The starting design is a nanobody against the bacterial chemotaxis protein CheY. Its structures and all effects on binding are computed, not measured.

Target: MPINKVLVVDDSPTELANIESIVSDAGCLVLTATNGQEALTKAKTEKPDLIFLDIVMPDQDGFSTCRELAGDTDTKNIPVVFVTSKNQKADRVWAQMQGAKGYITKPYSSNEIIDQIKSFQ

Starting nanobody: QVKLEESGGGLVQAGGSLRLSCAASERTVSKYNTAWFRQAPGAEREFVAVINGSGDSKYYADSVKGRFTISRDNAKVTVYLQMNNLKREDTAVYFCAVSKRDSGFVEEEFYKYWGQGTQVTVSS

Here is the predicted structure of the unmutated complex.
């Protein structure tokens, strides 16, 4: 399925702007969210084709957000790729169990983001 | 305030089995991660196993993988730790703990609610 609309989620304005720029330059329409609740709402209402999601966020973290997306019939088919500073083996195993389809650790290259987009097309 | 009650500890011979139970006072606990930690004499408390609220995600410390099984029964608001092929090194006080946050699921500082502990002693 072509990837045209991408939701990027990060509570850091700097991180959000960076990934937004990369995704926009790749030719996708970019939606942003700064927390898990906003991400859940936008995933339901805007129906993005792909979600890039940070794990460490205030209130509802990315693991919990990913699990809720996977459990909701409106959003369960949207691939979620983590983009995060958490890089332990336990974190990657846990991410896979929550339904994530990819895992990118910070710092990342623009090519890592672009390659993920291409992998779902 | 959430109360956690461990049971099932005791004295067992090496190679034997025990099943620990952690019963929670609040049904809302069934939404959160529940973990077992243990503390041997003179040692720091260490992670053993964790299960998420729905019970479909589990993670084990390398030292117990393949021997211990964590499970939950949300109707009873209880989490279990089945401990098989017990070794002397498993001798410890076992604590159950609950965390509302997923991101620190193996790190004890992310766990706010703790039981009193139950002693497991493995004899030769």
């Amino acid at each position: 399925m072509p990837i045209n609309k991408v939701l990027v989620v990060d509570d850091s304005p700097t991180e959000l702007a960076n990934i937004e720029s990369i995704v926009s330059d790749a030719g996708c329409l970019v939606l942003t969210a700064t927390n898990g609740q906003e991400a859940l709402t936008k995933a339901k209402t805007e129906k993005p084709d792909l979600i890039f999601l940070d794990i460490v966020m205030p209130d509802q973290d990315g693991f919990s957000t990913c699990r809720e997306l996977a459990g909701d019939t409106d959003t369960k088919n949207i691939p979620v790729v983590f983009v995060t500073s958490k890089n332990q083996k336990a974190d990657r195993v846990w991410a896979q169990m929550q339904g994530a389809k990819g895992y990118i650790t910070k710092p990342y290259s623009s090519n890592e983001i672009i390659d993920q987009i291409k992998s779902f097309q | 305030q959430v109360k956690l009650e461990e049971s099932g500890g005791g004295l067992v011979q090496a190679g034997g089995s025990l099943r620990l139970s952690c019963a929670a006072s609040e049904r809302t606990v069934s939404k959160y991660n529940t973990a077992w930690f243990r503390q041997a004499p003179g040692a720091e408390r260490e992670f053993v196993a964790v299960i998420n609220g729905s019970g479909d995600s589990k993670y084990y410390a390398d030292s117990v993988k393949g021997r211990f099984t964590i499970s939950r029964d949300n109707a009873k608001v209880t989490v279990y730790l089945q401990m098989n092929n017990l070794k002397r090194e498993d001798t410890a006080v076992y604590f159950c703990a609950v965390s509302k946050r997923d991101s620190g699921f193996v790190e004890e500082e992310f766990y706010k609610y703790w039981g009193q502990g139950t002693q497991v002693t493995v004899s030769s």

Numbering is sequential along each chain. The nanobody's CDR2 (V50, N52, S57, Y59) gathers around the target's helical W94, while its D56 pairs with target R67. CDR3 reaches from W94 to the target loop carrying M57 and D61. Each mutation alters the nanobody, starting from the best version so far, the working design.

## Mutant 1

Problem: In CDR3, R101 hydrogen-bonds to target M57's backbone, S103 hydrogen-bonds to target D61, and E107 grazes target Q88. Is predicted binding worse or better with R to P at position 101, S to E at 103 and E to D at 107?

Solution: Worse. No reliable pose emerges. A glutamate beside acidic D61 may contribute.

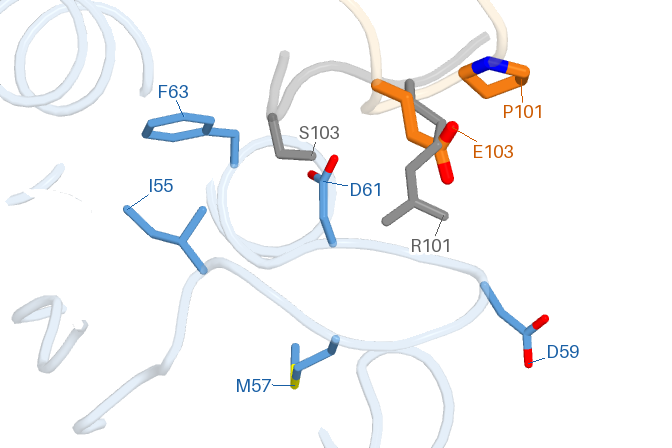
Mutations at 101 and 103 overlaid on the earlier pose near M57 and D61, with old side chains gray, new ones orange and target residues blue. Only one of the repeated predictions is pictured each time, with dashes for its possible hydrogen bonds; the text counts only contacts that most of the models share.

## Mutant 2

Problem: D56 and S57 bond to target R67; S57 and F105 contact target W94. How do D to K at position 56, S to G at 57 and F to Y at 105 look for binding?

Solution: Poor; predicted binding deteriorates, and the placement is uncertain. Lysine might repel R67, though no mutation is isolated.

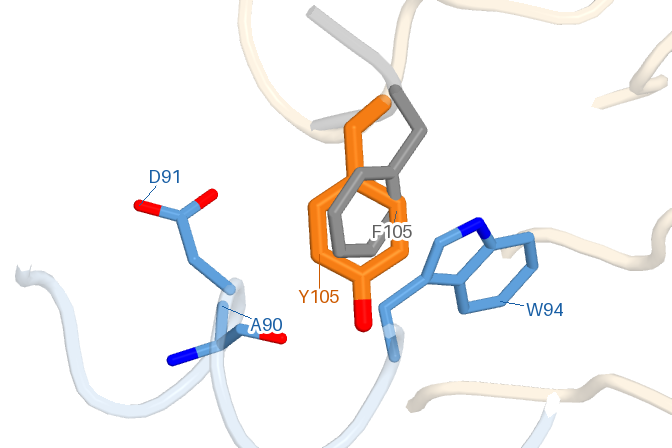
F to Y at 105, overlaid on the earlier pose near target A90 and W94.

## Mutant 3

Problem: N52 and F105 both rest against target W94. What are N to F at position 52 and F to N at 105 likely to do to binding?

Solution: Likely diminish it. Without a dependable pose, contacts cannot explain why.

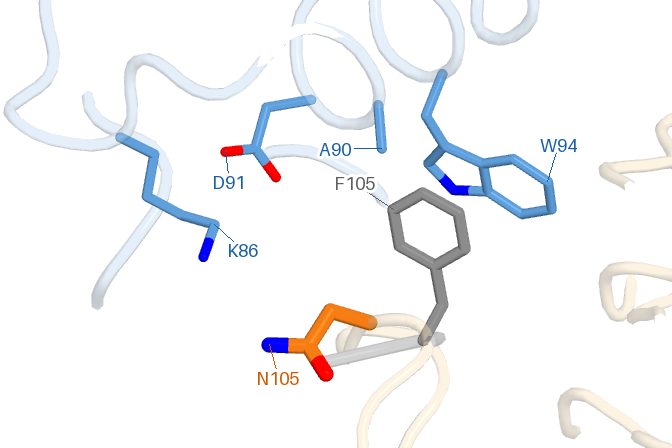
F to N at 105, overlaid on the earlier pose near target A90 and W94.

## Mutant 4

Problem: D102 touches target F63 and makes a backbone hydrogen bond to target D61, despite their shared charge. Would D to F at position 102 be expected to raise or lower binding?

Solution: Lower it, most likely. No convincing pose appears; an aromatic ring may be too bulky here.

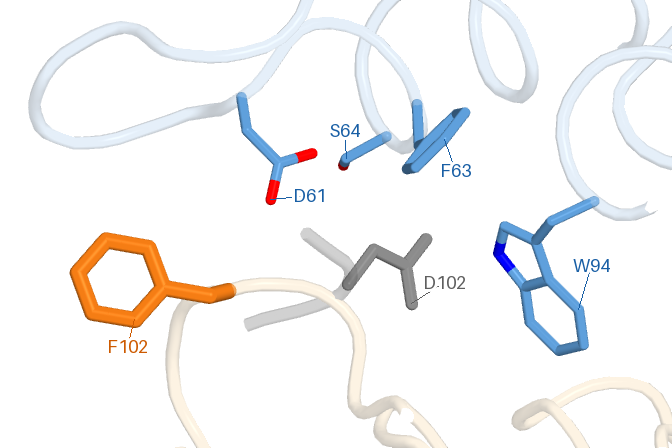
D to F at 102, overlaid on the earlier pose near target D61 and F63.

## Mutant 5

Problem: R101 bonds to target M57's backbone, and D102 to target D61. Is predicted binding worse or better with R to M at position 101 and D to E at 102?

Solution: Better, so this becomes the working design. M101 lies against target D59 and D61. E102 adds a salt bridge to target R67 and a hydrogen bond to W94, plausibly through its longer reach, though either mutation could be responsible.

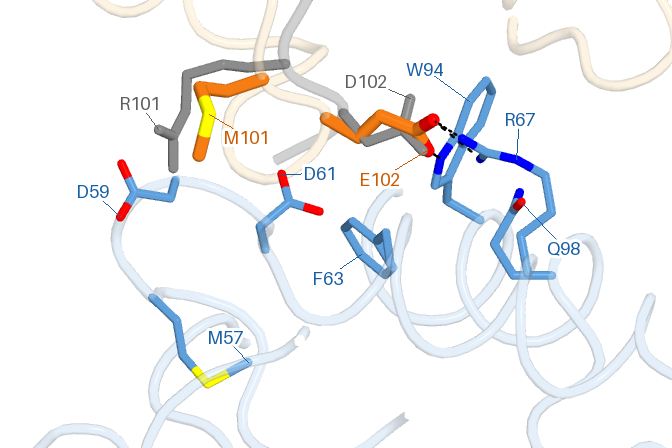
Mutations at 101 and 102 near target D59, D61, R67 and W94.

## Mutant 6

Problem: S103 now nestles against target V56 and D61, bonding to D61 through the backbone. How does S to A at position 103 look for binding?

Solution: Very promising: predicted binding improves greatly, and the mutation is kept. Alanine makes the same contacts, so they don't explain the gain. Shedding a hydroxyl may spare the cost of burying a polar group.

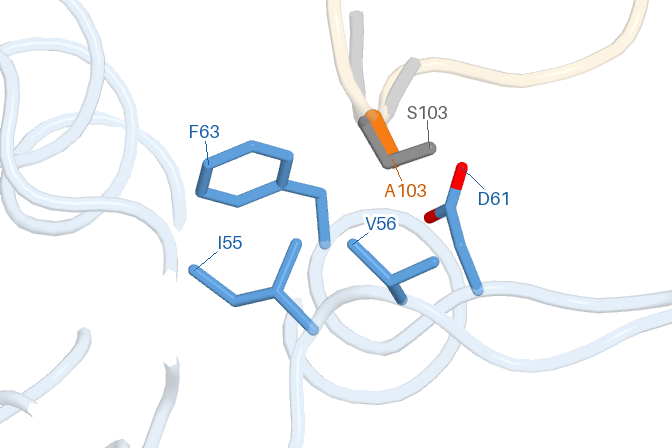
S to A at 103 near target V56 and D61.

## Mutant 7

Problem: S54 in CDR2 has no lasting contact, M101 lies along target D59 to D61, and F105 touches target F63, A90, D91 and W94. What are S to D at position 54, M to N at 101 and F to P at 105 likely to do to binding?

Solution: Likely enhance it; all three carry forward. D54 forms a salt bridge with target R67 as E102 loses its own. N101 only brushes the target, while P105 retains F63 and W94. The new charge pair or a stiffer CDR3 could help.

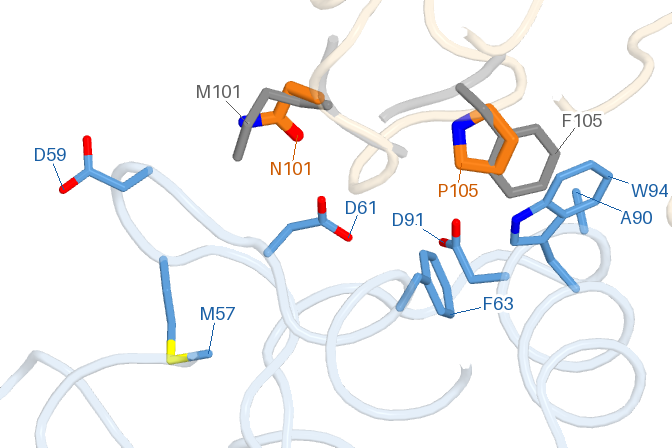
Mutations at 101 and 105 near target M57, D61, F63 and W94.

## Mutant 8

Problem: D54 pairs with target R67, N101 brushes target M57 and D61, and G104 skims target K86. Would D to E at position 54, N to K at 101 and G to Q at 104 be expected to raise or lower binding?

Solution: Lower it sharply, most likely. E54 keeps the salt bridge, K101 hardly meets D61, and Q104 leans on K86. A103 loses its V56 contact and backbone bond to K86, suggesting a displaced loop.

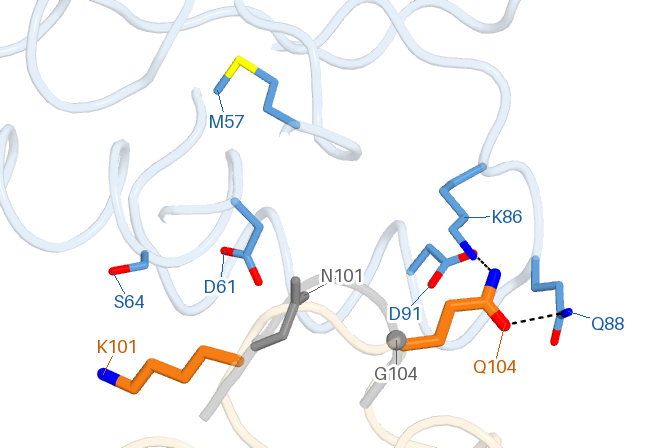
Mutations at 101 and 104 near target D61 and K86.

## Mutant 9

Problem: N33 in CDR1 scarcely reaches target W94. Is predicted binding worse or better with N to L at position 33?

Solution: Much worse. L33 packs against W94, as does the nanobody's V106, but hydrogen bonds from S57 to target Q98 and E102 to target D61 disappear. The added hydrophobic contact seems to shift the other loops.

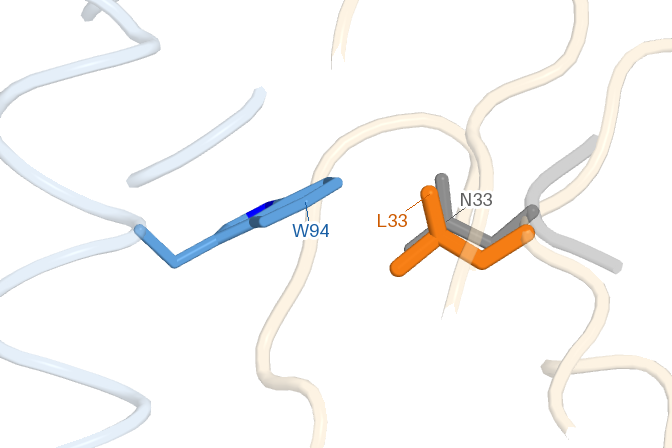
N to L at 33 beside target W94.

## Mutant 10

Problem: N33 grazes target W94, D56 pairs with target R67, and A103 contacts target V56, D61 and K86. How do N to L at position 33, D to R at 56 and A to S at 103 look for binding?

Solution: Very poor; predicted binding deteriorates steeply. L33 again meets W94, R56 forfeits the salt bridge, and S103 moves to target F63, S64 and W94. Leucine alone gives a large loss, so the others' share is unclear.

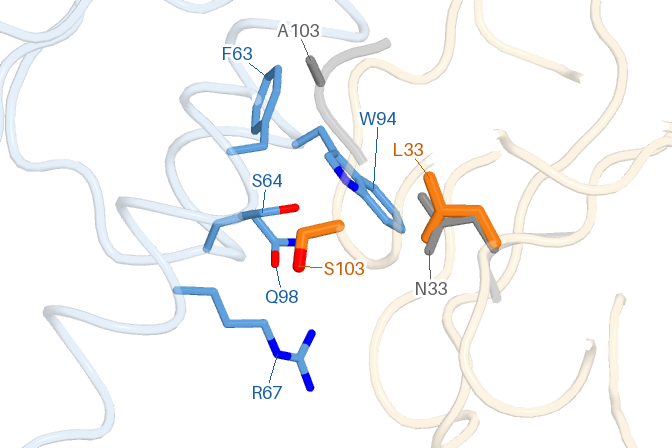
Mutations at 33 and 103 near target F63, S64 and W94, with the old binder overlaid on the new pose.

## Mutant 11

Problem: N52 and P105 touch target W94, and D56 pairs with target R67. What are N to R at position 52, D to W at 56 and P to A at 105 likely to do to binding?

Solution: Likely diminish it greatly. No trustworthy pose results. Crowding in CDR2 and the removal of an acid facing R67 are possible causes.

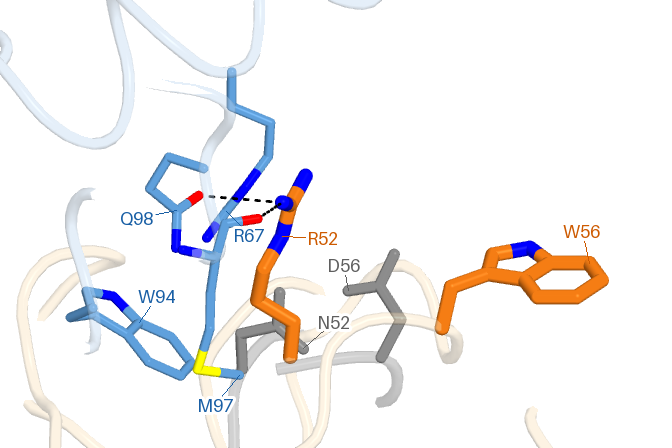
Mutations at 52 and 56 near target R67 and W94.

## Mutant 12

Problem: E102 touches target S64 and bonds through its backbone to target D61. Would E to D at position 102 be expected to raise or lower binding?

Solution: Raise it, most likely, and this becomes the working design. D102 keeps the backbone bond, N101 gains hydrogen bonds to the backbone of target M57 and D59, and A103 reaches target I55. With D54 now serving R67, the shorter acid may let CDR3 settle more snugly.

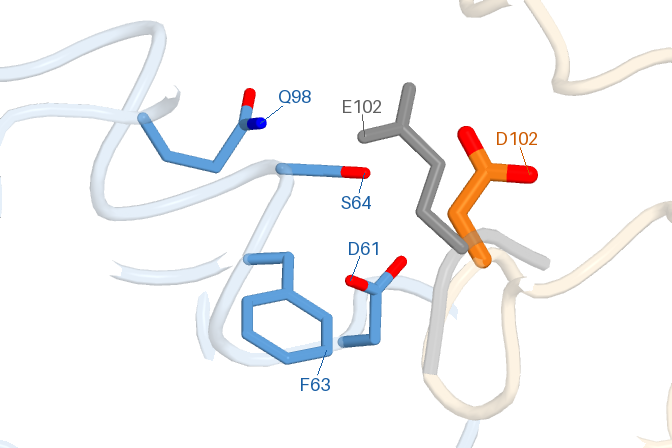
E to D at 102 near target D61 and S64.

## Mutant 13

Problem: D102 sits near the like-charged target D61, and G104 skims target K86. Is predicted binding worse or better with D to Q at position 102 and G to P at 104?

Solution: Far worse. Q102 bonds to target D61 and S64, and P104 contacts target I55, F63 and K86. However, N101 loses M57, and A103 loses I55 and V56. The loop may need glycine's flexibility or a short residue at 102.

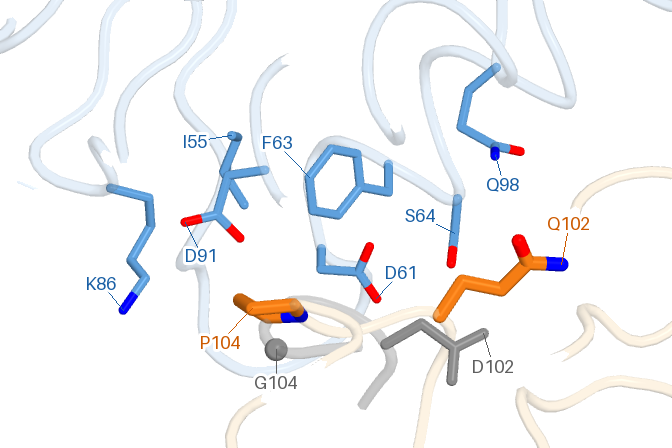
Mutations at 102 and 104 near target D61, S64 and K86.

## Mutant 14

Problem: N101 hydrogen-bonds to the backbone of target M57 and D59. How does N to T at position 101 look for binding?

Solution: Poor; predicted binding deteriorates. T101 merely grazes target D61, and A103 loses target I55. Threonine's hydroxyl probably cannot reach where the amide does.

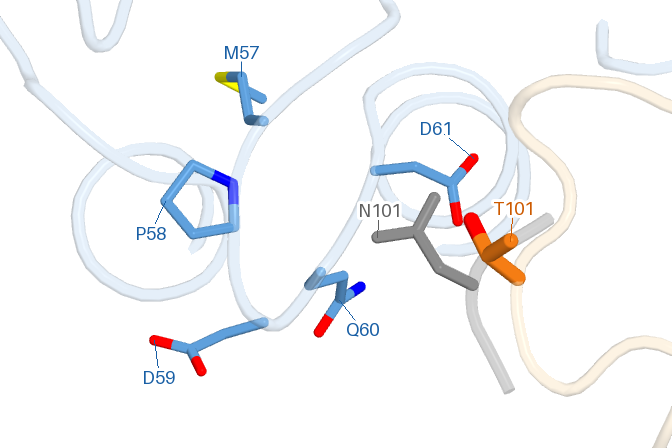
N to T at 101 near target M57, D59 and D61.

## Mutant 15

Problem: D54 pairs with target R67, N101 bonds to target M57 and D59, and D102 to target D61. What are D to N at position 54, N to R at 101 and D to E at 102 likely to do to binding?

Solution: Likely diminish it substantially. R101 bonds to M57 and forms a salt bridge with D61, and E102 contacts target F63 and S64. But neutral N54 releases R67, and A103 loses target I55, V56 and K86. Those losses apparently outweigh the gains.

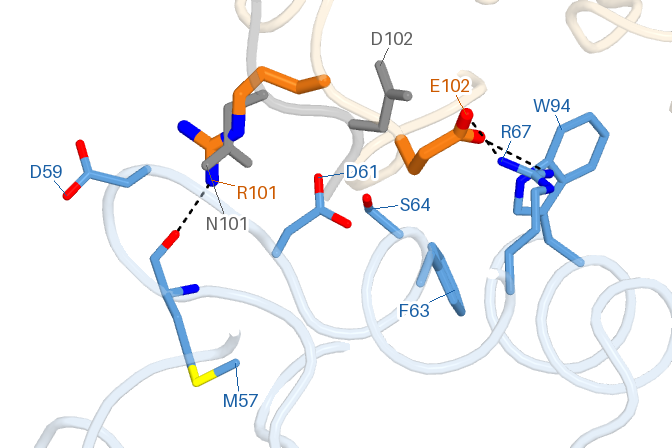
Mutations at 101 and 102 near target M57, D61 and F63.

## What CheY favors

Mutant 12 is the best overall, predicted to bind far better than the start. It carries S to D at position 54, R to N at 101, S to A at 103 and F to P at 105.

Final design: QVKLEESGGGLVQAGGSLRLSCAASERTVSKYNTAWFRQAPGAEREFVAVINGDGDSKYYADSVKGRFTISRDNAKVTVYLQMNNLKREDTAVYFCAVSKNDAGPVEEEFYKYWGQGTQVTVSS

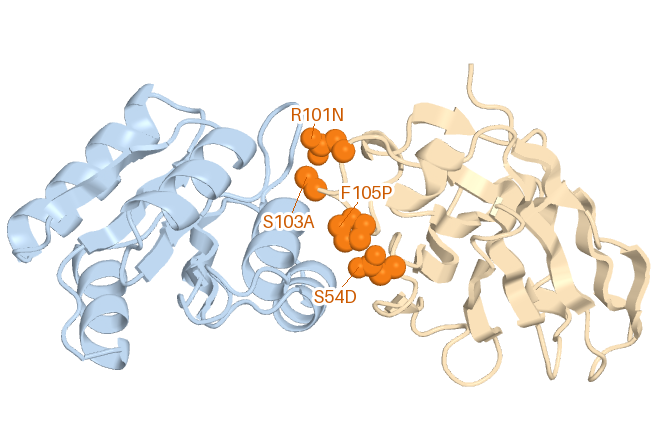
The final complex, with target pale blue, nanobody pale orange and changed side chains as orange spheres.

The predictions favor surrounding target W94 with the nanobody's V50, N52, S57, Y59 and P105, and meeting target R67 with acids at 54 and 56. In CDR3 they favor compact residues: an amide at 101 for the backbone of target M57 and D59, aspartate at 102, alanine at 103 against target I55 and V56, and glycine at 104. At the edge, V106 touches target A90 and E107 pairs with target K86.

They disfavor leucine at 33, phenylalanine at 102 and threonine at 101. Removing the acids facing R67 or enlarging 52 or 104 also looks unwise, though these are tested only in combinations. Above all, extra contacts are not predicted to pay when they pull A103 from its place.